Interviewer: How does an antibody grip a surface where greasy side chains sit among charged groups and exposed backbone? That is the problem posed by this site on a bacterial UbiD family decarboxylase.

The target sequence is: MNYIEELKDVIRHLHGVEATHLESVPVTEKFRGKTIWDGVVEVFELKGHPQSNRMYAWAHETDDPQGKRQHVTVLHSHPVTSPQTAVRAAIIQEFRTLDTAEET

The starting Fv is: VH: QVQLVQSGAEVKKPGSSVKVSCKASGYDFEFYYINWVRQAPGQGLEYLGIIAIIFDKTNYNEKFKGRVTITADKSTSTAYMELSSLRSEDTAVYYCARNPIRGFNIKDSKYVWGQGTMVTVSS VL: DVVMTQSPLSLPVTLGQPASISCRSSQSLVDINGYQHLYWFQQRPGQSPRRLIYQGSNRDSGVPDRFSGSGSGTDFTLKISRVEAEDVGVYYCMQTFVHPRTFGQGTKLEIK

Structure prediction before any mutation:
Amino acid sequence: MNYIEELKDVIRHLHGVEATHLESVPVTEKFRGKTIWDGVVEVFELKGHPQSNRMYAWAHETDDPQGKRQHVTVLHSHPVTSPQTAVRAAIIQEFRTLDTAEET
Amino acid sequence: QVQLVQSGAEVKKPGSSVKVSCKASGYDFEFYYINWVRQAPGQGLEYLGIIAIIFDKTNYNEKFKGRVTITADKSTSTAYMELSSLRSEDTAVYYCARNPIRGFNIKDSKYVWGQGTMVTVSS
Amino acid sequence: DVVMTQSPLSLPVTLGQPASISCRSSQSLVDINGYQHLYWFQQRPGQSPRRLIYQGSNRDSGVPDRFSGSGSGTDFTLKISRVEAEDVGVYYCMQTFVHPRTFGQGTKLEIK
């Protein structure tokens, strides 16, 4: 199964919708001069999602000897309006997981 | 080679404090969490708290929030856990463990544990 | 806190037979990015824990392929297709979705 079809399957399984690939966009995020994310975000058009017609998805390599990847999906919904803001939202979600144990 | 080496066993009296160190080597210390977990004899694992070293942000299990402090020294690649007002039920093996910050696309995803530090609280 | 409930707590298994361990969370562990915040750990007698499975189903480096993780949302399963003598120990699930991170009670696997 190729990479784009893999991401479409993930979107179908996690979100219950069909996706059509639109484009691939390179993204780099830095924090204090260190690159903390560098990769390609895949942009999808969605059919049937109740909140948005667009989703960003990617997978990153892990040290899994069988080549399994970590998949990320981010809905195009304010404040996520671009591949760059999708990556930022995924990073911010990790921080929210760390912070929310006491606040929300 | 990624490695976490903890300080040696400690025997403490009730009411005192203990500070356990966890020295990291073989990786970029700032890009990983350090978790602290304990295990009383014959019991399961119990989570104490976590530090995101690059952001100097901590989170503590509310059960221990008045008594636990987690810190890190970037210059020595060493994390610390201090538990105050010790009681006999704090007798346990204390572990540090690292894992990557998930929002960063870091390839080395391994969860690495220290060897454990036995802390015995007795009168 | 998210409560993690493991079943069974004690699991005697005949050597070479399959084993299955269930873990249930009090809330969904799937984030908006599709990431499943569930790990499985193995602790052999006298040793530090070792991660077996991350993100619900991915084997860590060096973990034999007889170990597999499955499930999603609130229900997760660790399977061992053919139990070996070295598999004796206690198995823990842990959620990493909500702080504090929390463990299940542990499942003690023994050869009967």

Designer: Every structure and outcome here is computed, and none has been confirmed by experiment. HC and LC mark the antibody's heavy and light chains, each numbered sequentially.

Interviewer: What happens with N to I at HC position 105, in CDR-H3?

Designer: The mutant ties in silico, so the start remains the running best. Isoleucine still lies against target W37 but loses asparagine's hydrogen bond to the target D38 backbone. New LC bonds to the backbone of target V72 and T73 may compensate.

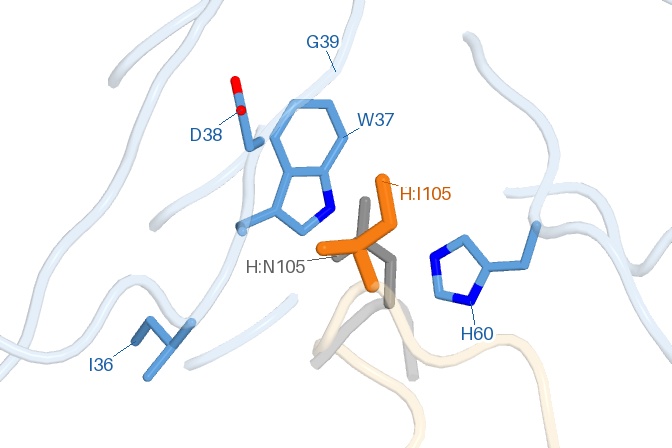
N to I at HC position 105, with the old side chain gray, the new one orange, and target W37, D38 and H60 blue. Only one of the repeated predictions is pictured each time, with dashes for its possible hydrogen bonds; the discussion ignores those that don't recur across predictions.

Interviewer: And K to V at HC position 107?

Designer: It is expected to enhance affinity and becomes the running best. Lysine touches target E61 and bonds backbone to backbone with target D63, whereas valine has no lasting contact here, so the contacts leave the gain unexplained.

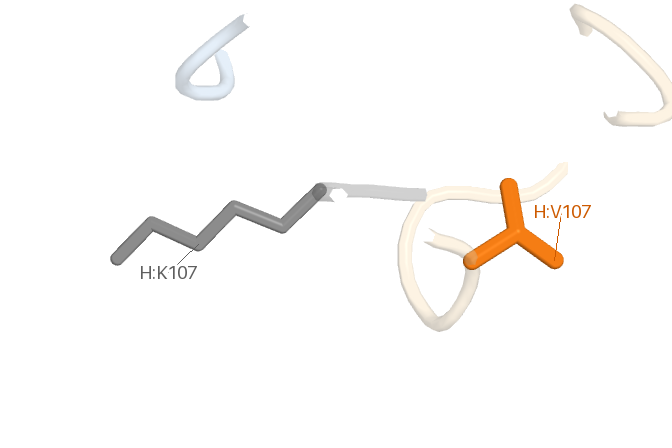
K to V at HC position 107, with the old binder overlaid on the new pose.

Interviewer: What about F to H at HC position 104?

Designer: This underperforms in silico and is dropped. Phenylalanine rests against target I36 and I91, and with histidine the antibody cannot be placed reliably. That hydrophobic patch probably suits a polar ring poorly.

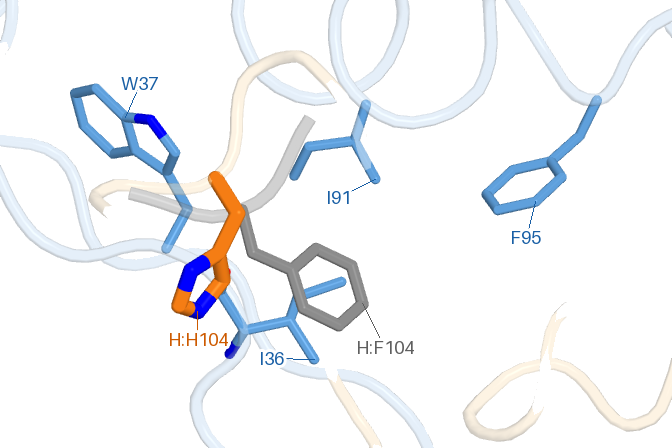
F to H at HC position 104, beside target I36, W37, I91 and F95.

Interviewer: How does R to N at HC position 102 fare?

Designer: Predicted affinity is about the same, and arginine stays. Asparagine gives up the salt bridge to target E94 but still touches that residue, suggesting the charge is dispensable here.

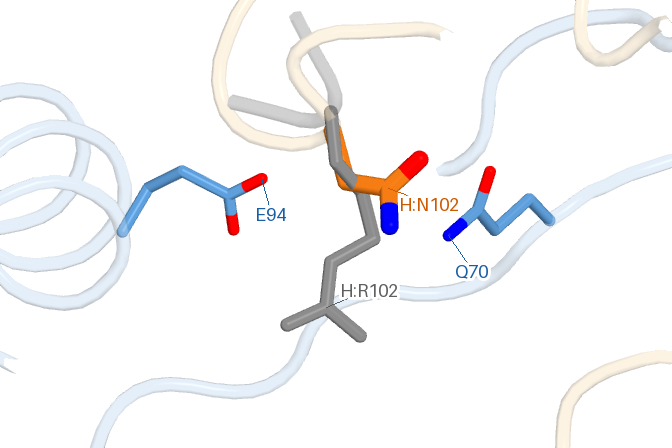
R to N at HC position 102, near target Q70 and E94.

Interviewer: And R to K at that position?

Designer: Another draw in silico, so nothing is carried forward. Lysine keeps the charge yet only grazes target Q70 and E94. LC Q55 gains contact with target Q70, perhaps offsetting the lost salt bridge.

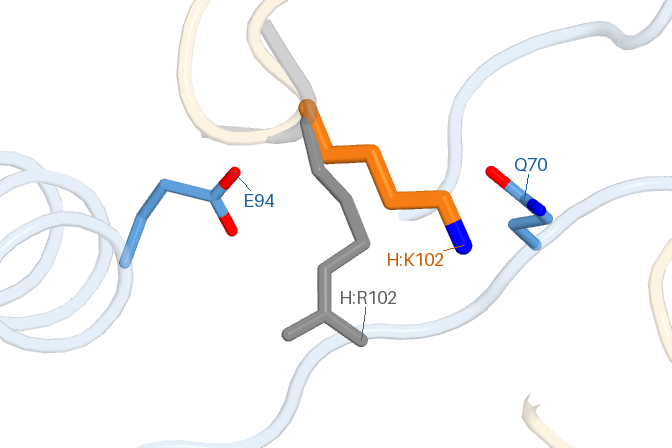
R to K at HC position 102, near target Q70 and E94.

Interviewer: In CDR-H2, what does I to D at HC position 54 do?

Designer: It is expected to reduce affinity sharply, and isoleucine stays. Isoleucine leans on the ring of target F31, while the mutant yields no trustworthy arrangement. Stripping water from a carboxylate to set it against that ring is probably costly.

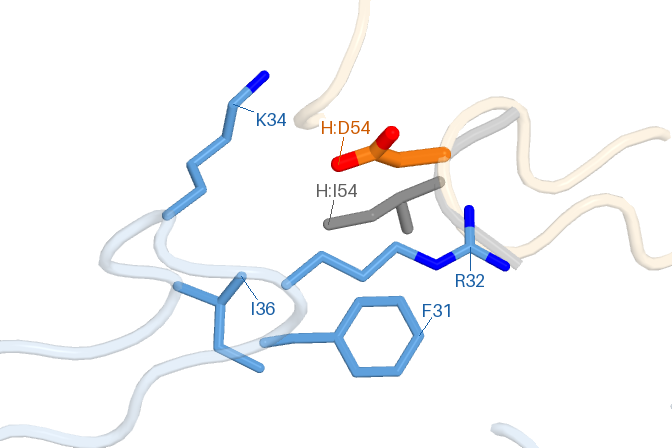
I to D at HC position 54, with target F31, R32, K34 and I36.

Interviewer: What of F to L at HC position 31, in CDR-H1?

Designer: That mutant outperforms in silico and takes over as running best. Both side chains touch target K34, which HC I54 now reaches too. The smaller leucine may let its neighbor approach the lysine's hydrocarbon stem.

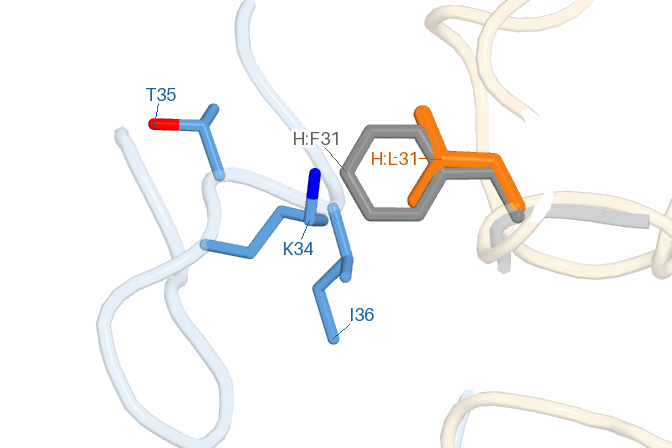
F to L at HC position 31, beside target K34, T35 and I36.

Interviewer: Suppose we combine L to F at HC position 31, N to P at HC position 105 and Y to I at LC position 35?

Designer: The combination underperforms badly in silico and is discarded. Beforehand, HC L31 touches target K34, HC N105 bonds to the target D38 backbone, and LC Y35 bonds to target H71. Afterwards, no dependable complex emerges. Proline and isoleucine lack hydrogen-bonding side chains, which may matter, but no single replacement can be blamed.

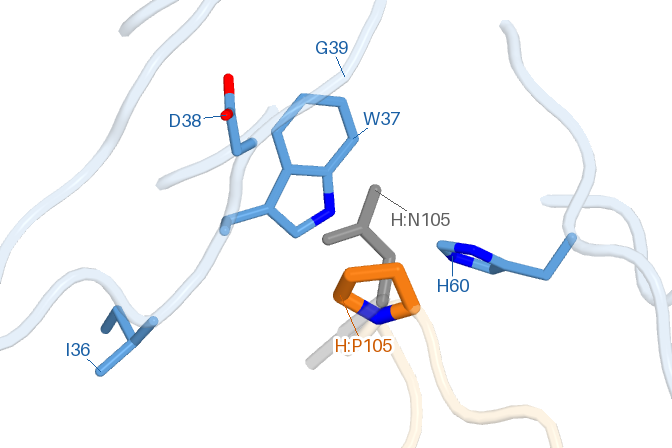
N to P at HC position 105, with target I36, W37 and D38.

Interviewer: What about Y to H at LC position 35, in CDR-L1?

Designer: Histidine is expected to enhance affinity and joins the running best. It keeps tyrosine's contact with target Q70 and its bond to the target H71 backbone, shedding the other H71 contacts. LC R59 also gains a salt bridge to target D64, so the smaller ring may let the light chain settle more favorably.

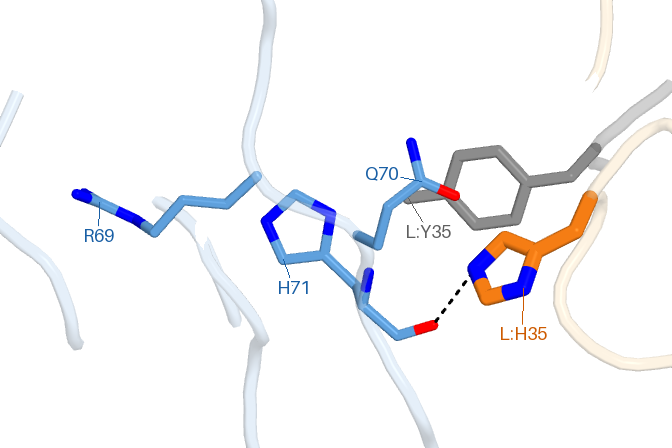
Y to H at LC position 35, beside target R69, Q70 and H71.

Interviewer: And R to S at HC position 102?

Designer: It underperforms in silico, so arginine remains. Serine trades the packing and salt bridge at target E94 for a hydrogen bond, and new HC contacts with target F95 do not rescue it. Since asparagine and lysine are tolerated, side-chain size may matter more than charge, although the background differs.

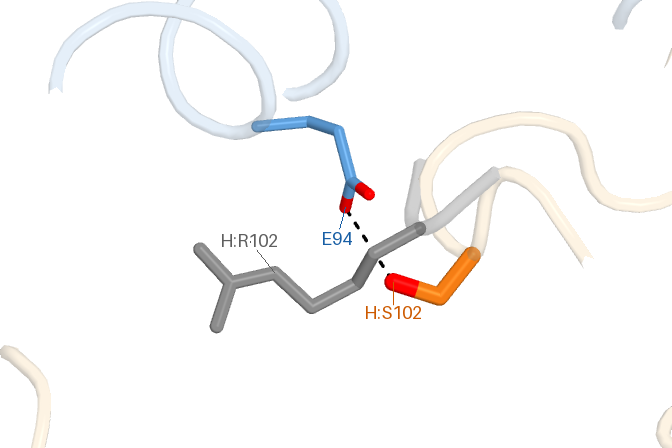
R to S at HC position 102, with target E94.

Interviewer: What does N to I at HC position 105 do on this background?

Designer: Here it is expected to reduce affinity greatly and is rejected. Asparagine now has a backbone-to-backbone bond with target I36 besides its bond to the target D38 backbone. Isoleucine loses both, merely touching target W37 and H60. The compensating LC bonds seen earlier are not gained this time, which may explain the contrast.

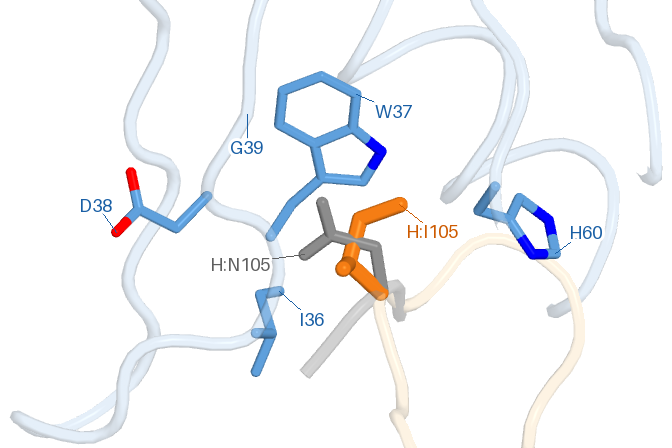
N to I at HC position 105, among target I36, W37, D38 and H60.

Interviewer: How about N to E at HC position 99, V to K at HC position 107 and N to D at LC position 58 together?

Designer: They leave predicted affinity roughly level, and none is kept. LC position 58, in CDR-L2, swaps contact with target T62 for a salt bridge to target K68. HC K107 only brushes target D63, and HC position 99 has no steady partner either way. Opposing effects could be cancelling.

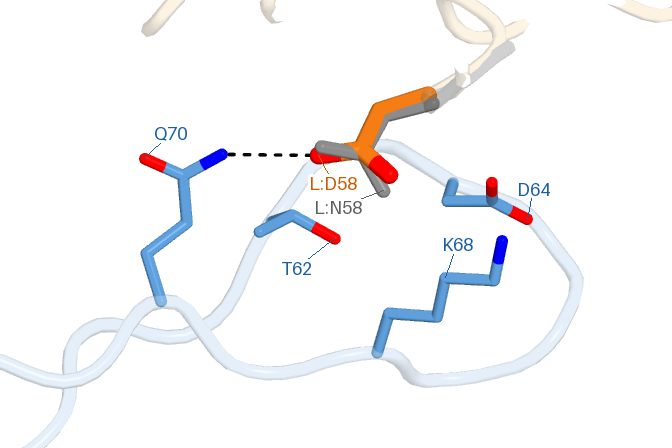
N to D at LC position 58, with target T62, D64, K68 and Q70.

Interviewer: And S to N at HC position 109, in CDR-H3?

Designer: In silico it matches the running best, which stands. A hydrogen bond to target D63 gives way to contact with target T62. HC V107 gains a backbone bond to target D63 while CDR-H2 loses links to target R32, plausibly an even trade.

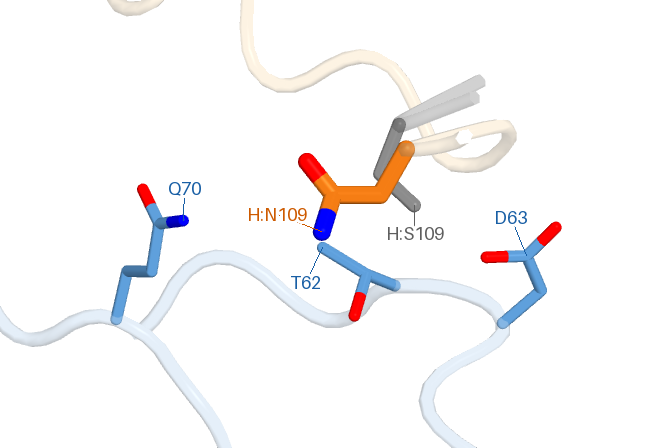
S to N at HC position 109, near target T62, D63 and Q70.

Interviewer: What follows from N to M at LC position 33, in CDR-L1?

Designer: The replacement is expected to reduce affinity and is left out. Methionine still touches target V72 but loses asparagine's hydrogen bonds to the backbone and side chain of target T73. Hydrophobic contact alone seems a poor substitute.

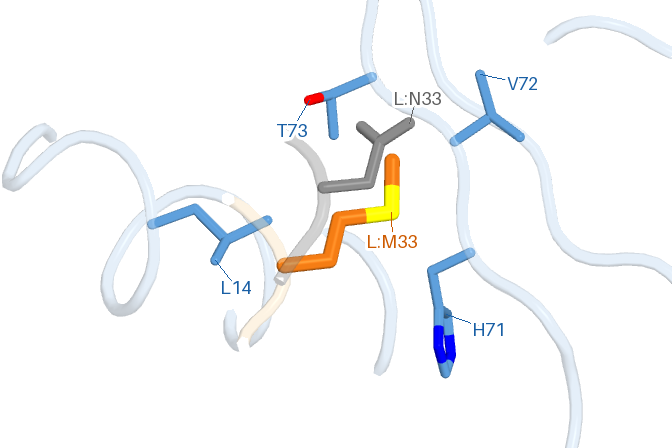
N to M at LC position 33, with target L14, H71, V72 and T73.

Interviewer: What about N to E at position 99, G to A at position 103 and S to N at position 109, all in HC?

Designer: This mutant outperforms in silico and becomes the running best. Glycine only skims target W37 and I91, whereas alanine sits against target I91 and E94. HC N109 again exchanges target D63 for T62, and HC position 99 still lacks a steady contact. The added methyl may fill a gap, but no mutant isolates it, so the credit belongs to the set.

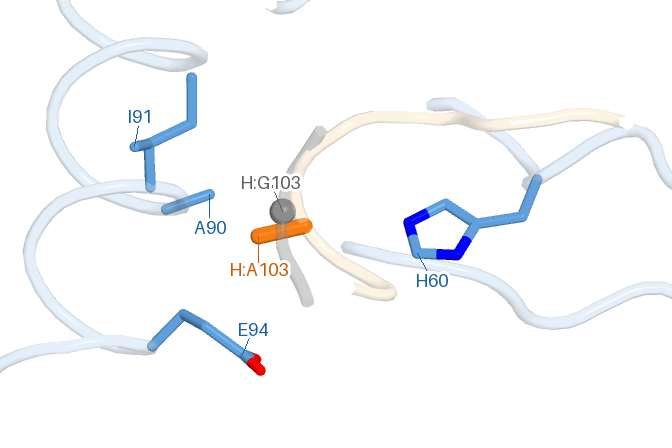
G to A at HC position 103, beside target H60, A90, I91 and E94.

Interviewer: Which design is best overall?

Designer: That one, which far outperforms the start in silico. It carries HC L31, E99, A103, V107 and N109, plus LC H35.

Its sequence is: VH: QVQLVQSGAEVKKPGSSVKVSCKASGYDFELYYINWVRQAPGQGLEYLGIIAIIFDKTNYNEKFKGRVTITADKSTSTAYMELSSLRSEDTAVYYCAREPIRAFNIVDNKYVWGQGTMVTVSS VL: DVVMTQSPLSLPVTLGQPASISCRSSQSLVDINGHQHLYWFQQRPGQSPRRLIYQGSNRDSGVPDRFSGSGSGTDFTLKISRVEAEDVGVYYCMQTFVHPRTFGQGTKLEIK

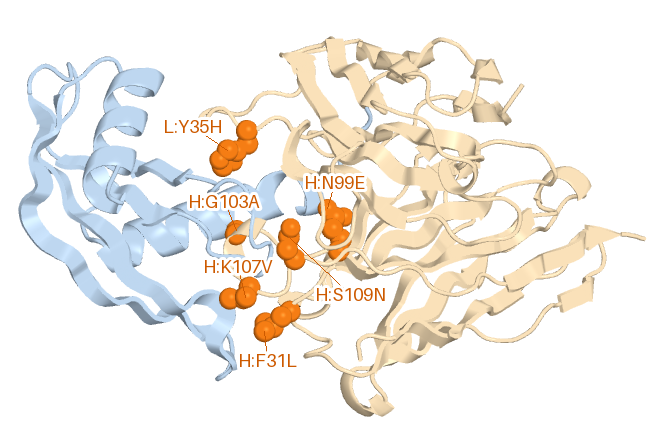
The whole final complex, target pale blue and binder pale orange, with side chains that differ from the start as orange spheres.

Interviewer: So what does this target want from a binder?

Designer: The predictions favor a hydrophobic center: HC I54 and F55 against target F31, and HC F104 against target I36, I91 and F95, with HC A103 alongside. Leucine is preferred to phenylalanine at HC position 31, next to target K34.

Around that center they favor compact polar side chains that bond to target backbone: HC N105 to D38, LC N33 to T73 and LC H35 to H71. Modelled salt bridges join HC D28, K57 and K110 to target K34, D99 and D63, respectively, though no mutant probes them. Valine is favored at HC position 107, while HC position 102 tolerates arginine, lysine or asparagine.

The predictions argue against aspartate or histidine in the hydrophobic center, serine at HC position 102, and greasy replacements for the asparagines that bond to target backbone.